# A helical minibinder at the surface of ParE

The starting design was a three-helix minibinder of 67 residues, modelled against the plasmid stabilization system protein ParE from Pseudomonadota.

Target sequence: MQLEWTQFALQDVERLSKFLFIRNPEAARKVVIMLADAPEMLLLHPQVGPPDESWYPREVRSLFVGSYEMIYELTDSHIIILRIWHTKEDR

Starting binder sequence: MSKLEQAEVFLRIFLELTGNPEGVEEGEKASEKMKEAEESDDEDEEIGEELLREIMRLFRKYLREEE

The predicted pose of the binder on its target:
Amino acid sequence: MQLEWTQFALQDVERLSKFLFIRNPEAARKVVIMLADAPEMLLLHPQVGPPDESWYPREVRSLFVGSYEMIYELTDSHIIILRIWHTKEDR
Amino acid sequence: MSKLEQAEVFLRIFLELTGNPEGVEEGEKASEKMKEAEESDDEDEEIGEELLREIMRLFRKYLREEE
């Protein structure tokens, strides 16, 4: 099982960290570390996040990390981090 | 996205967030290593994984500034 990040998910990390950095640089640094490390849980427990049936037939799930939601897709061979947004962000 | 491309994005974020001159210097050295890997004929996933690990070490070392 391989872990992969989309370009959009990485851009989301950058966008979210820059936004927080303006207000609280230490928190921004911690959030980036937390978001970068969180997907290792998915390698151990790929189905830990609740599914979003609106993506059917794609198996797309959410992993909640602090105040952030990581949207990921689970396939036979990959866990793909699709998007990340703040839980108060309008999707 | 390859591991090397992922490392590139995280390195850019590190350089934007670090306020420590030593962290900037180490980040720039990692950037040179990344450019060398990008010029390689061989897409070595192990090199990308190593660089990503190194960048996460830099995050933990320099972005957990105390005092």

The binder's first helix lay along ParE from Leu3 to Phe21 and reached across to the target helix bearing Arg29, Val32, Ile33 and Asp37, against which the binder's third helix also rested. All structures and effects on binding described here were inferred by computation, and none was observed experimentally.

Each design was made from the best one so far, termed the template. Residues belong to the binder unless attributed to ParE or the target.

## The charged rim and the tail

The first design combined Arg12Lys, Glu16Asp and Met56Lys. Arg12 had formed a salt bridge with ParE Glu14, Glu16 had paired with ParE Lys18 close to that same glutamate, and Met56 had touched the target's Ile33 and Ala36. The predicted result was a wash, and the template was kept. Lys12 and Asp16 preserved the charge pattern, while Lys56 traded nonpolar contacts for a salt bridge with ParE Glu40, perhaps an even exchange.

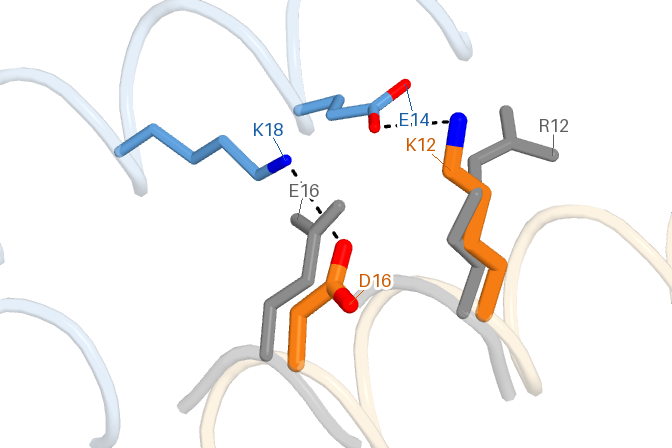
Glu16Asp and Arg12Lys beside ParE Glu14 and Lys18, with old side chains in gray, new ones in orange and target residues in blue. Dashes in these pictures mark polar contacts in a single prediction; the text counts only contacts that most of the models share.

Glu67Gln neutralized the terminal side chain, which had no lasting contact with ParE. The edited binder was predicted to bind about as strongly and was not retained. Gln67 likewise found no partner.

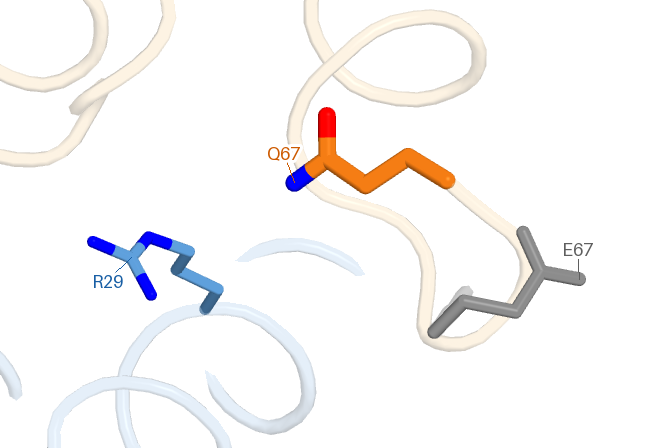
Glu67Gln with ParE Arg29, the old binder superimposed on the new pose.

## The nonpolar face and its surroundings

Leu17Trp was paired with Glu65Asp. Leu17 had rested against ParE Phe21 and Arg29, hydrogen bonding to the latter through its backbone, while Glu65 only grazed that arginine. Predicted affinity fell, and the template stood. No reliable binding mode emerged. The bulky indole may not have fitted the leucine's site, although the replacements were not tested apart.

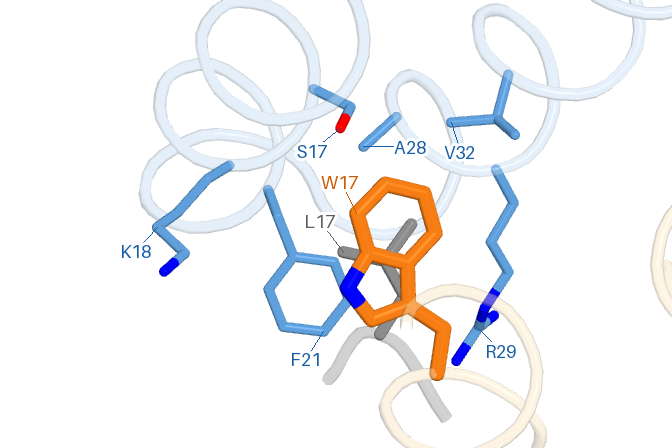
Leu17Trp among ParE Ser17, Lys18, Phe21, Ala28, Arg29 and Val32.

The next design carried Glu16Leu, Phe59Ile and Glu66Ile. Glu16 had sat by the target's Lys18 and Glu14, Phe59 had covered its Val32 and Ile33, and Glu66 had no stable partner. This variant won on predicted affinity and became the template. Leu16 lay against ParE Lys18, Ile59 kept the phenylalanine's contacts, Ile66 brushed ParE Glu26, and Leu63 newly reached ParE Val32. Relief of charge repulsion at position 16, or closer seating of the third helix, could have contributed, but neither was isolated.

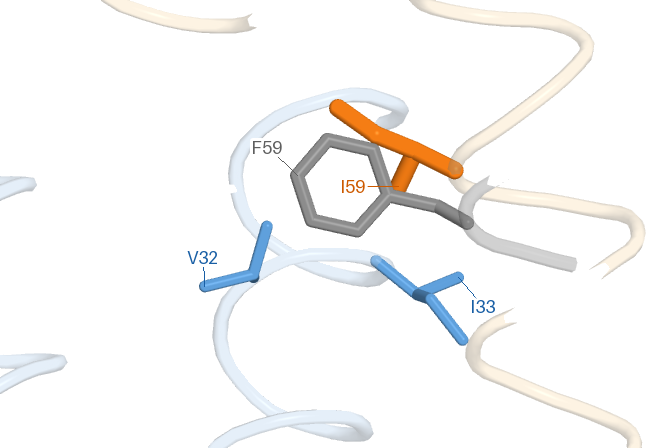
Phe59Ile against ParE Val32 and Ile33.

Glu50Ser altered a third-helix residue that did not engage the target. With it in place, the binder matched the template in the predictions and was set aside. The serine also stayed clear of ParE, which probably explained the indifference.

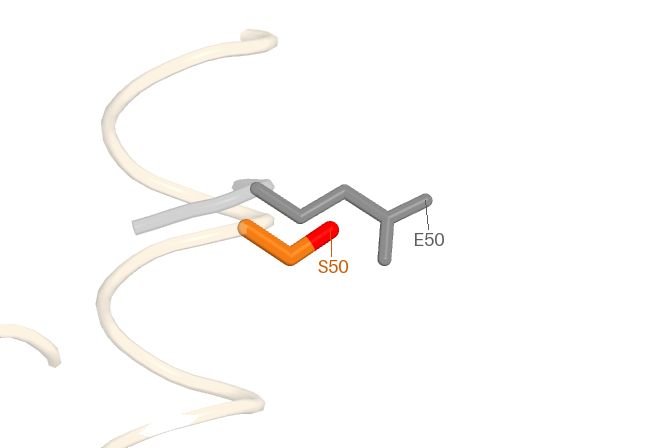
Glu50Ser, with no target residue near enough to draw.

Val9Ala shortened a side chain touching ParE Leu10, while Gly19Glu added a charge in a loop that had skimmed ParE Arg29. Computed binding improved, and both replacements entered the template. Ala9 still met the target's Leu10 and Glu19 formed a salt bridge with its Arg29, although Ile59 lost contact with its Val32. Either the new charge pair or the smaller, helix-favoring alanine could have been responsible.

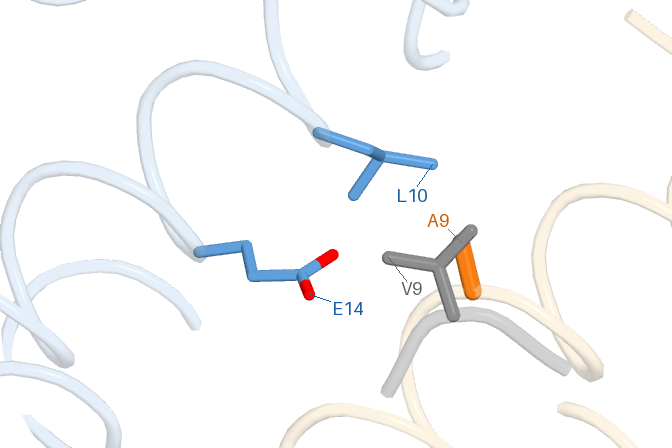
Val9Ala beside ParE Leu10 and Glu14.

## The third helix and the amino terminus

Tyr62Leu replaced an aromatic residue with no persistent target contact. A large impairment was predicted, and the replacement was discarded. The binder could no longer be placed on ParE with confidence. Interface contacts did not explain this; the tyrosine may have supported the binder's own fold.

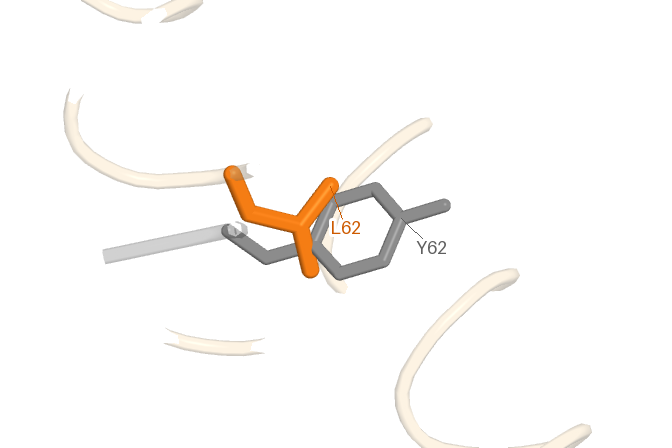
Tyr62Leu, with no target residue within drawing range.

Another design joined Tyr62Leu to Lys61Ser and Arg64Glu. Of the original residues, only Arg64 had touched the target, at Ile33. So edited, the binder was expected to bind far less strongly, and the template remained. Its placement was uncertain, and since Tyr62Leu alone had done similar harm, the other replacements could not be judged.

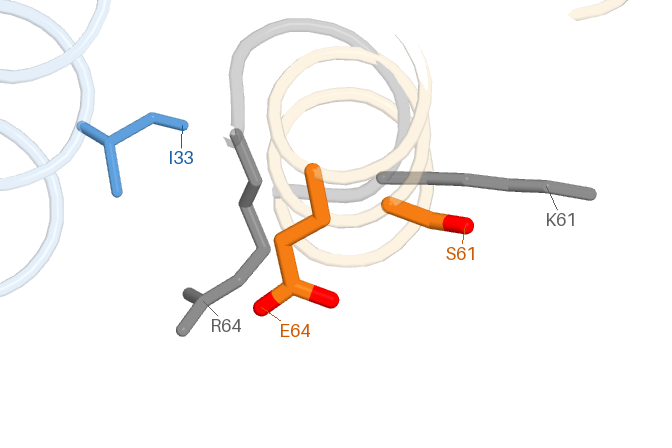
Arg64Glu and Lys61Ser with ParE Ile33.

Met1Phe, Gln6Phe and Leu63Val were introduced together. Met1 had contacted ParE Gln7 and Leu10, and Gln6 had lain against ParE Trp5 and Leu10, hydrogen bonding to the tryptophan's backbone. Leu63 had spanned the target's Arg29, Val32 and Ile33. Modelled affinity fell steeply, and the design was dropped. No dependable complex was obtained. Phenylalanine cannot supply glutamine's side-chain hydrogen bond, and valine is shorter than leucine and less suited to helices, so several causes were plausible.

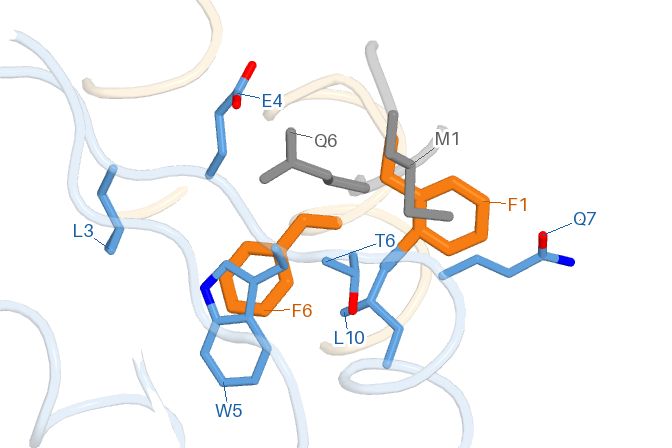
Met1Phe and Gln6Phe alongside ParE Leu3 through Gln7 and Leu10.

Leu63Arg changed only the leucine seated on ParE Arg29, Val32 and Ile33. Against the template, this variant lost heavily on predicted affinity and was not kept. Of those partners, Arg63 retained just Ile33, while Met1 gained contact with ParE Thr6. A positive charge probably suited this largely nonpolar patch poorly, especially beside a target arginine.

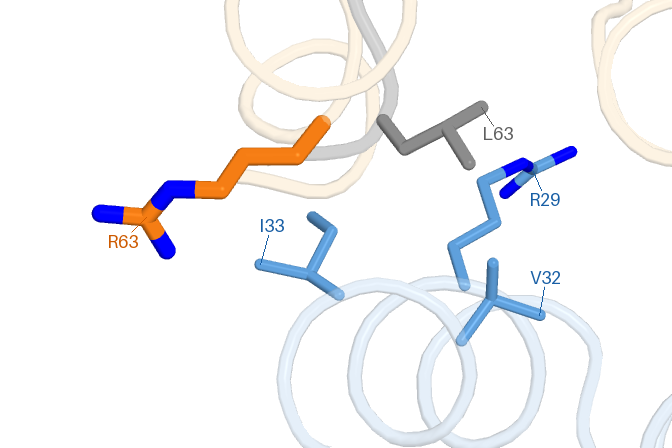
Leu63Arg facing ParE Arg29, Val32 and Ile33.

## Around ParE Arg29 and Val32

Leu17Asp was combined with Glu19Met. Leu17 had nestled among the target's Phe21, Ala28, Arg29 and Val32, and Glu19 had paired with that arginine. The binder was predicted to underperform the template by a wide margin, and neither replacement was adopted. It had no well-defined position on ParE. Placing a carboxylate in a nonpolar site seemed the likeliest cause, though removal of the salt bridge may have added to it.

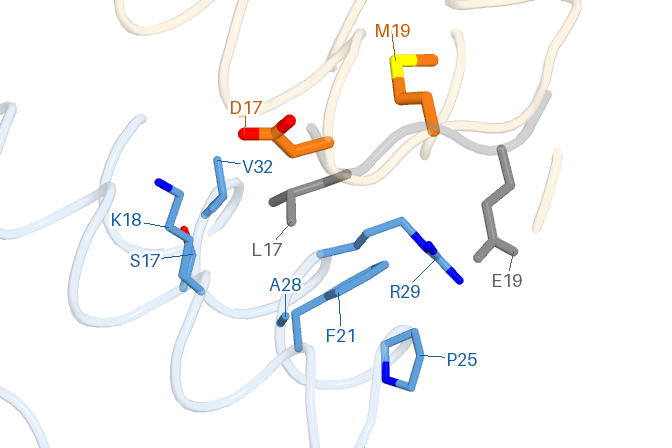
Leu17Asp and Glu19Met, overlaid on the earlier design's pose, near ParE Phe21, Ala28, Arg29 and Val32.

Ile13Met and Leu63Gly altered both contacting helices. Ile13 had touched ParE Val13, Glu14 and Val32, and Leu63 had shared that Val32 while covering ParE Arg29 and Ile33. Computed binding deteriorated sharply, leaving the template unchanged. Met13 no longer reached the target's Val32, Gly63 scarcely met its Ile33, and Leu17 lost its Ala28. New contacts from Met1 to ParE Thr6 and from Phe10 to ParE Ala36 apparently could not offset the thinner central packing, and glycine may also have loosened the helix.

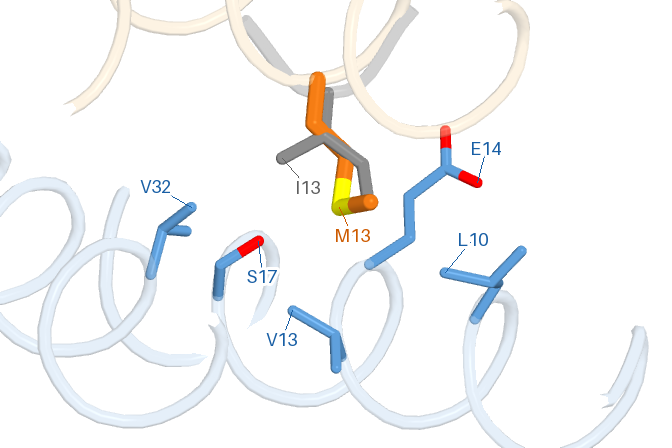
Ile13Met amid ParE Leu10, Val13, Glu14, Ser17 and Val32.

Asn20Asp placed a charge on a loop residue that had no steady partner in the target. The predicted effect was negligible, and Asn20 was retained. The similarly sized aspartate also remained outside the interface.

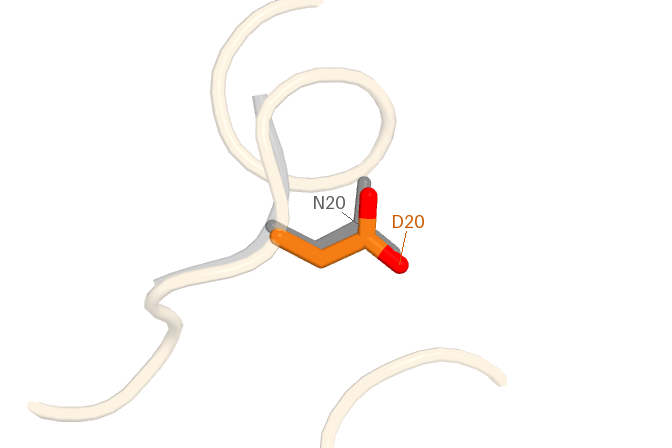
Asn20Asp, with no target residue close enough to appear.

Glu19Lys, Leu63Arg and Arg64Glu changed, respectively, the salt-bridge partner of ParE Arg29, the leucine over the adjoining nonpolar patch, and an arginine touching ParE Ile33. This binder was predicted to bind much more weakly and was rejected. Its orientation on the target was unresolved. Leu63Arg had been very damaging alone, and Lys19 may have added repulsion from the target arginine.

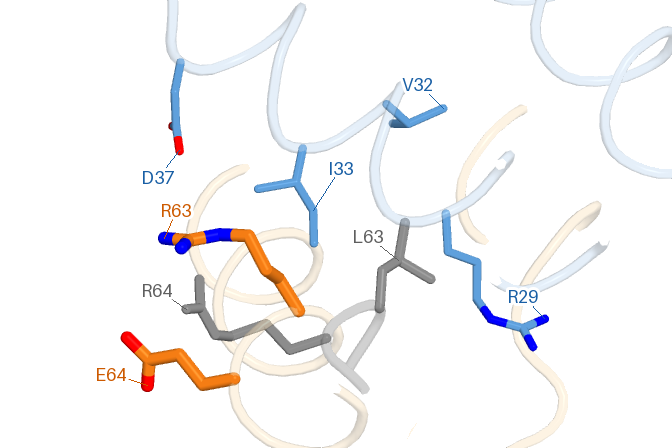
Leu63Arg and Arg64Glu, overlaid on the earlier design's pose, with ParE Arg29, Val32, Ile33 and Asp37.

## The periphery and the supporting helices

Glu67Gln was applied again, now to the current template, in which Glu67 still lacked a stable target contact. Predicted affinity rose, and the design became the template. Gln67 remained unengaged, while Met1 gained contact with ParE Thr6. That contact had also appeared in much poorer designs, and the same replacement had earlier been neutral, so the contacts offered no clear explanation.

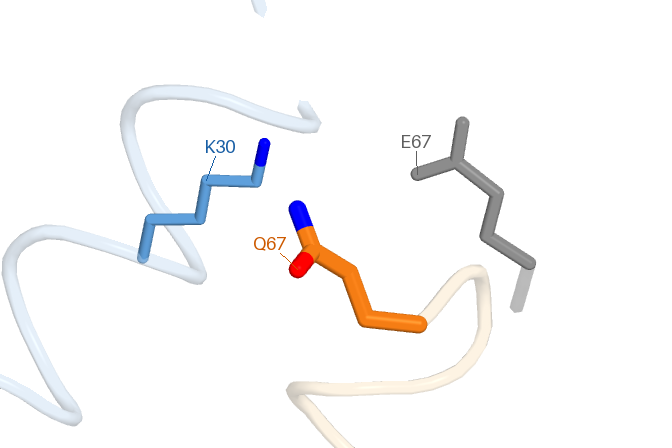
Glu67Gln with ParE Lys30, the old binder superimposed on the new pose.

Glu32Arg, Leu52Lys and Tyr62Leu all affected residues without sustained contact with ParE. The variant lost badly on computed affinity and was discarded. No trustworthy pose was found. Tyr62Leu could have accounted for this, although lysine in place of a nonpolar leucine might also have disturbed the helical bundle.

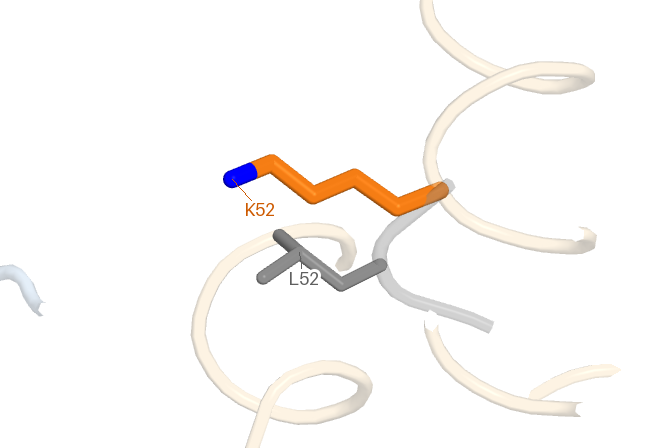
Leu52Lys, with no target residue near enough to show.

Glu19Gly and Ile66Glu restored starting residues, accompanied by Glu38Lys. Glu19 had bridged to ParE Arg29, Ile66 had brushed ParE Glu26, and Glu38 had not engaged the target. The binder roughly matched the template in predicted binding and did not displace it. Gly19 only grazed the arginine, and neither Lys38 nor Glu66 held a target contact. The salt bridge thus appeared dispensable, which suggested, without proving, that Val9Ala had mattered in the earlier gain.

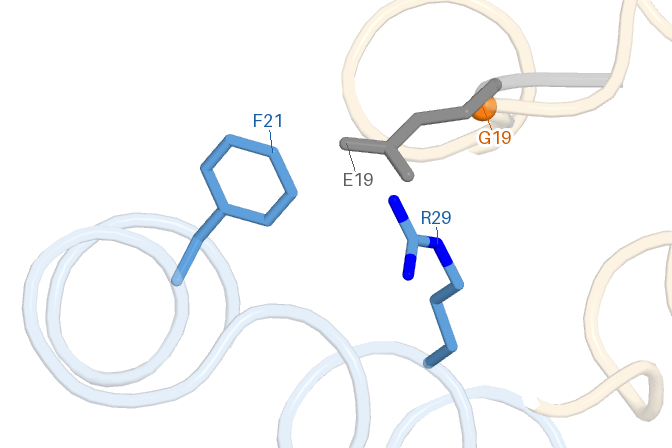
Glu19Gly near ParE Phe21 and Arg29.

Leu52Lys and Tyr62Leu were then made as a pair, both at third-helix positions off the interface. Modelled binding deteriorated severely, and the template was kept. The complex was again poorly defined, as it had been with Tyr62Leu alone, so the lysine's own effect remained unknown.

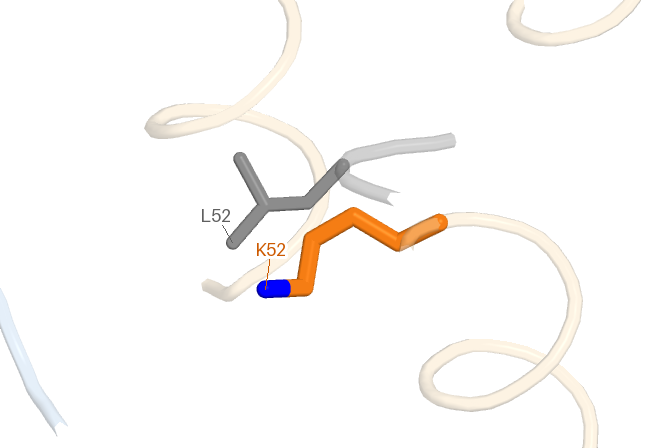
Leu52Lys, too distant from the target for any of its residues to be drawn.

Glu43Ile, in a loop, was combined with Tyr62Leu; neither original residue had a regular partner on ParE. The prediction was a large impairment, and the design was not adopted. Both new side chains stayed off the target, but contacts shifted elsewhere. Phe10, Leu17 and Arg60 gained the target's Ala36, Ser17 and Ile33, respectively, whereas Arg60 lost its salt bridge to ParE Glu40 and Leu63 left ParE Val32. This was consistent with Tyr62 helping to position the third helix.

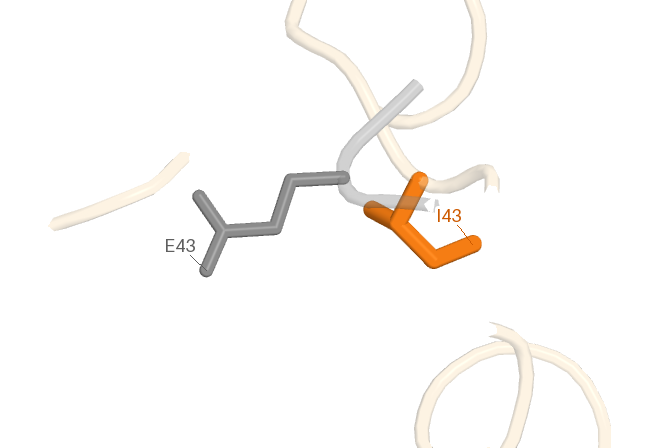
Glu43Ile, the old binder superimposed on the new pose, with no target residue in range.

## The interface as a whole

The best design carried Val9Ala, Glu16Leu, Gly19Glu, Phe59Ile, Glu66Ile and Glu67Gln. It was predicted to bind far better than the starting design, and its interface was modelled with confidence.

Final binder sequence: MSKLEQAEAFLRIFLLLTENPEGVEEGEKASEKMKEAEESDDEDEEIGEELLREIMRLIRKYLREIQ

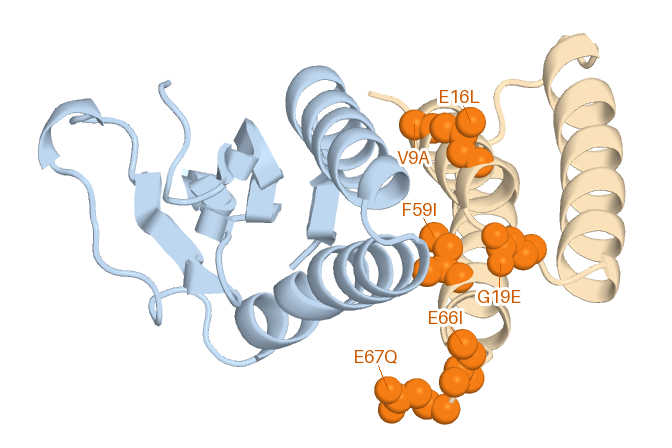
The final complex, with ParE in pale blue, the binder in pale orange and side chains that differ from the start as orange spheres.

The predictions favored a center of medium-sized aliphatic side chains, with Ile13, Leu17 and Leu63 converging on ParE Val32 and Ile59 resting on ParE Ile33. The evidence was most direct for Leu63. Nearby, Ala9 and the aromatic Phe10 covered the target's Leu10, while Lys3 and Gln6 hydrogen bonded to the backbone of its strand. At the rim, Arg12 paired with ParE Glu14 and Arg60 with ParE Asp37 and Glu40. Not every salt bridge seemed necessary: leucine replaced Glu16 in an improved design, and Glu19 was removed in a neutral one.

The predictions disfavored designs with tryptophan or aspartate at position 17, charged or shortened side chains at 63, methionine at 13, or phenylalanine at 1 and 6, although most of these were tested only in combination. They also favored keeping Tyr62, which made no steady contact with ParE, since every design with leucine there fared far worse.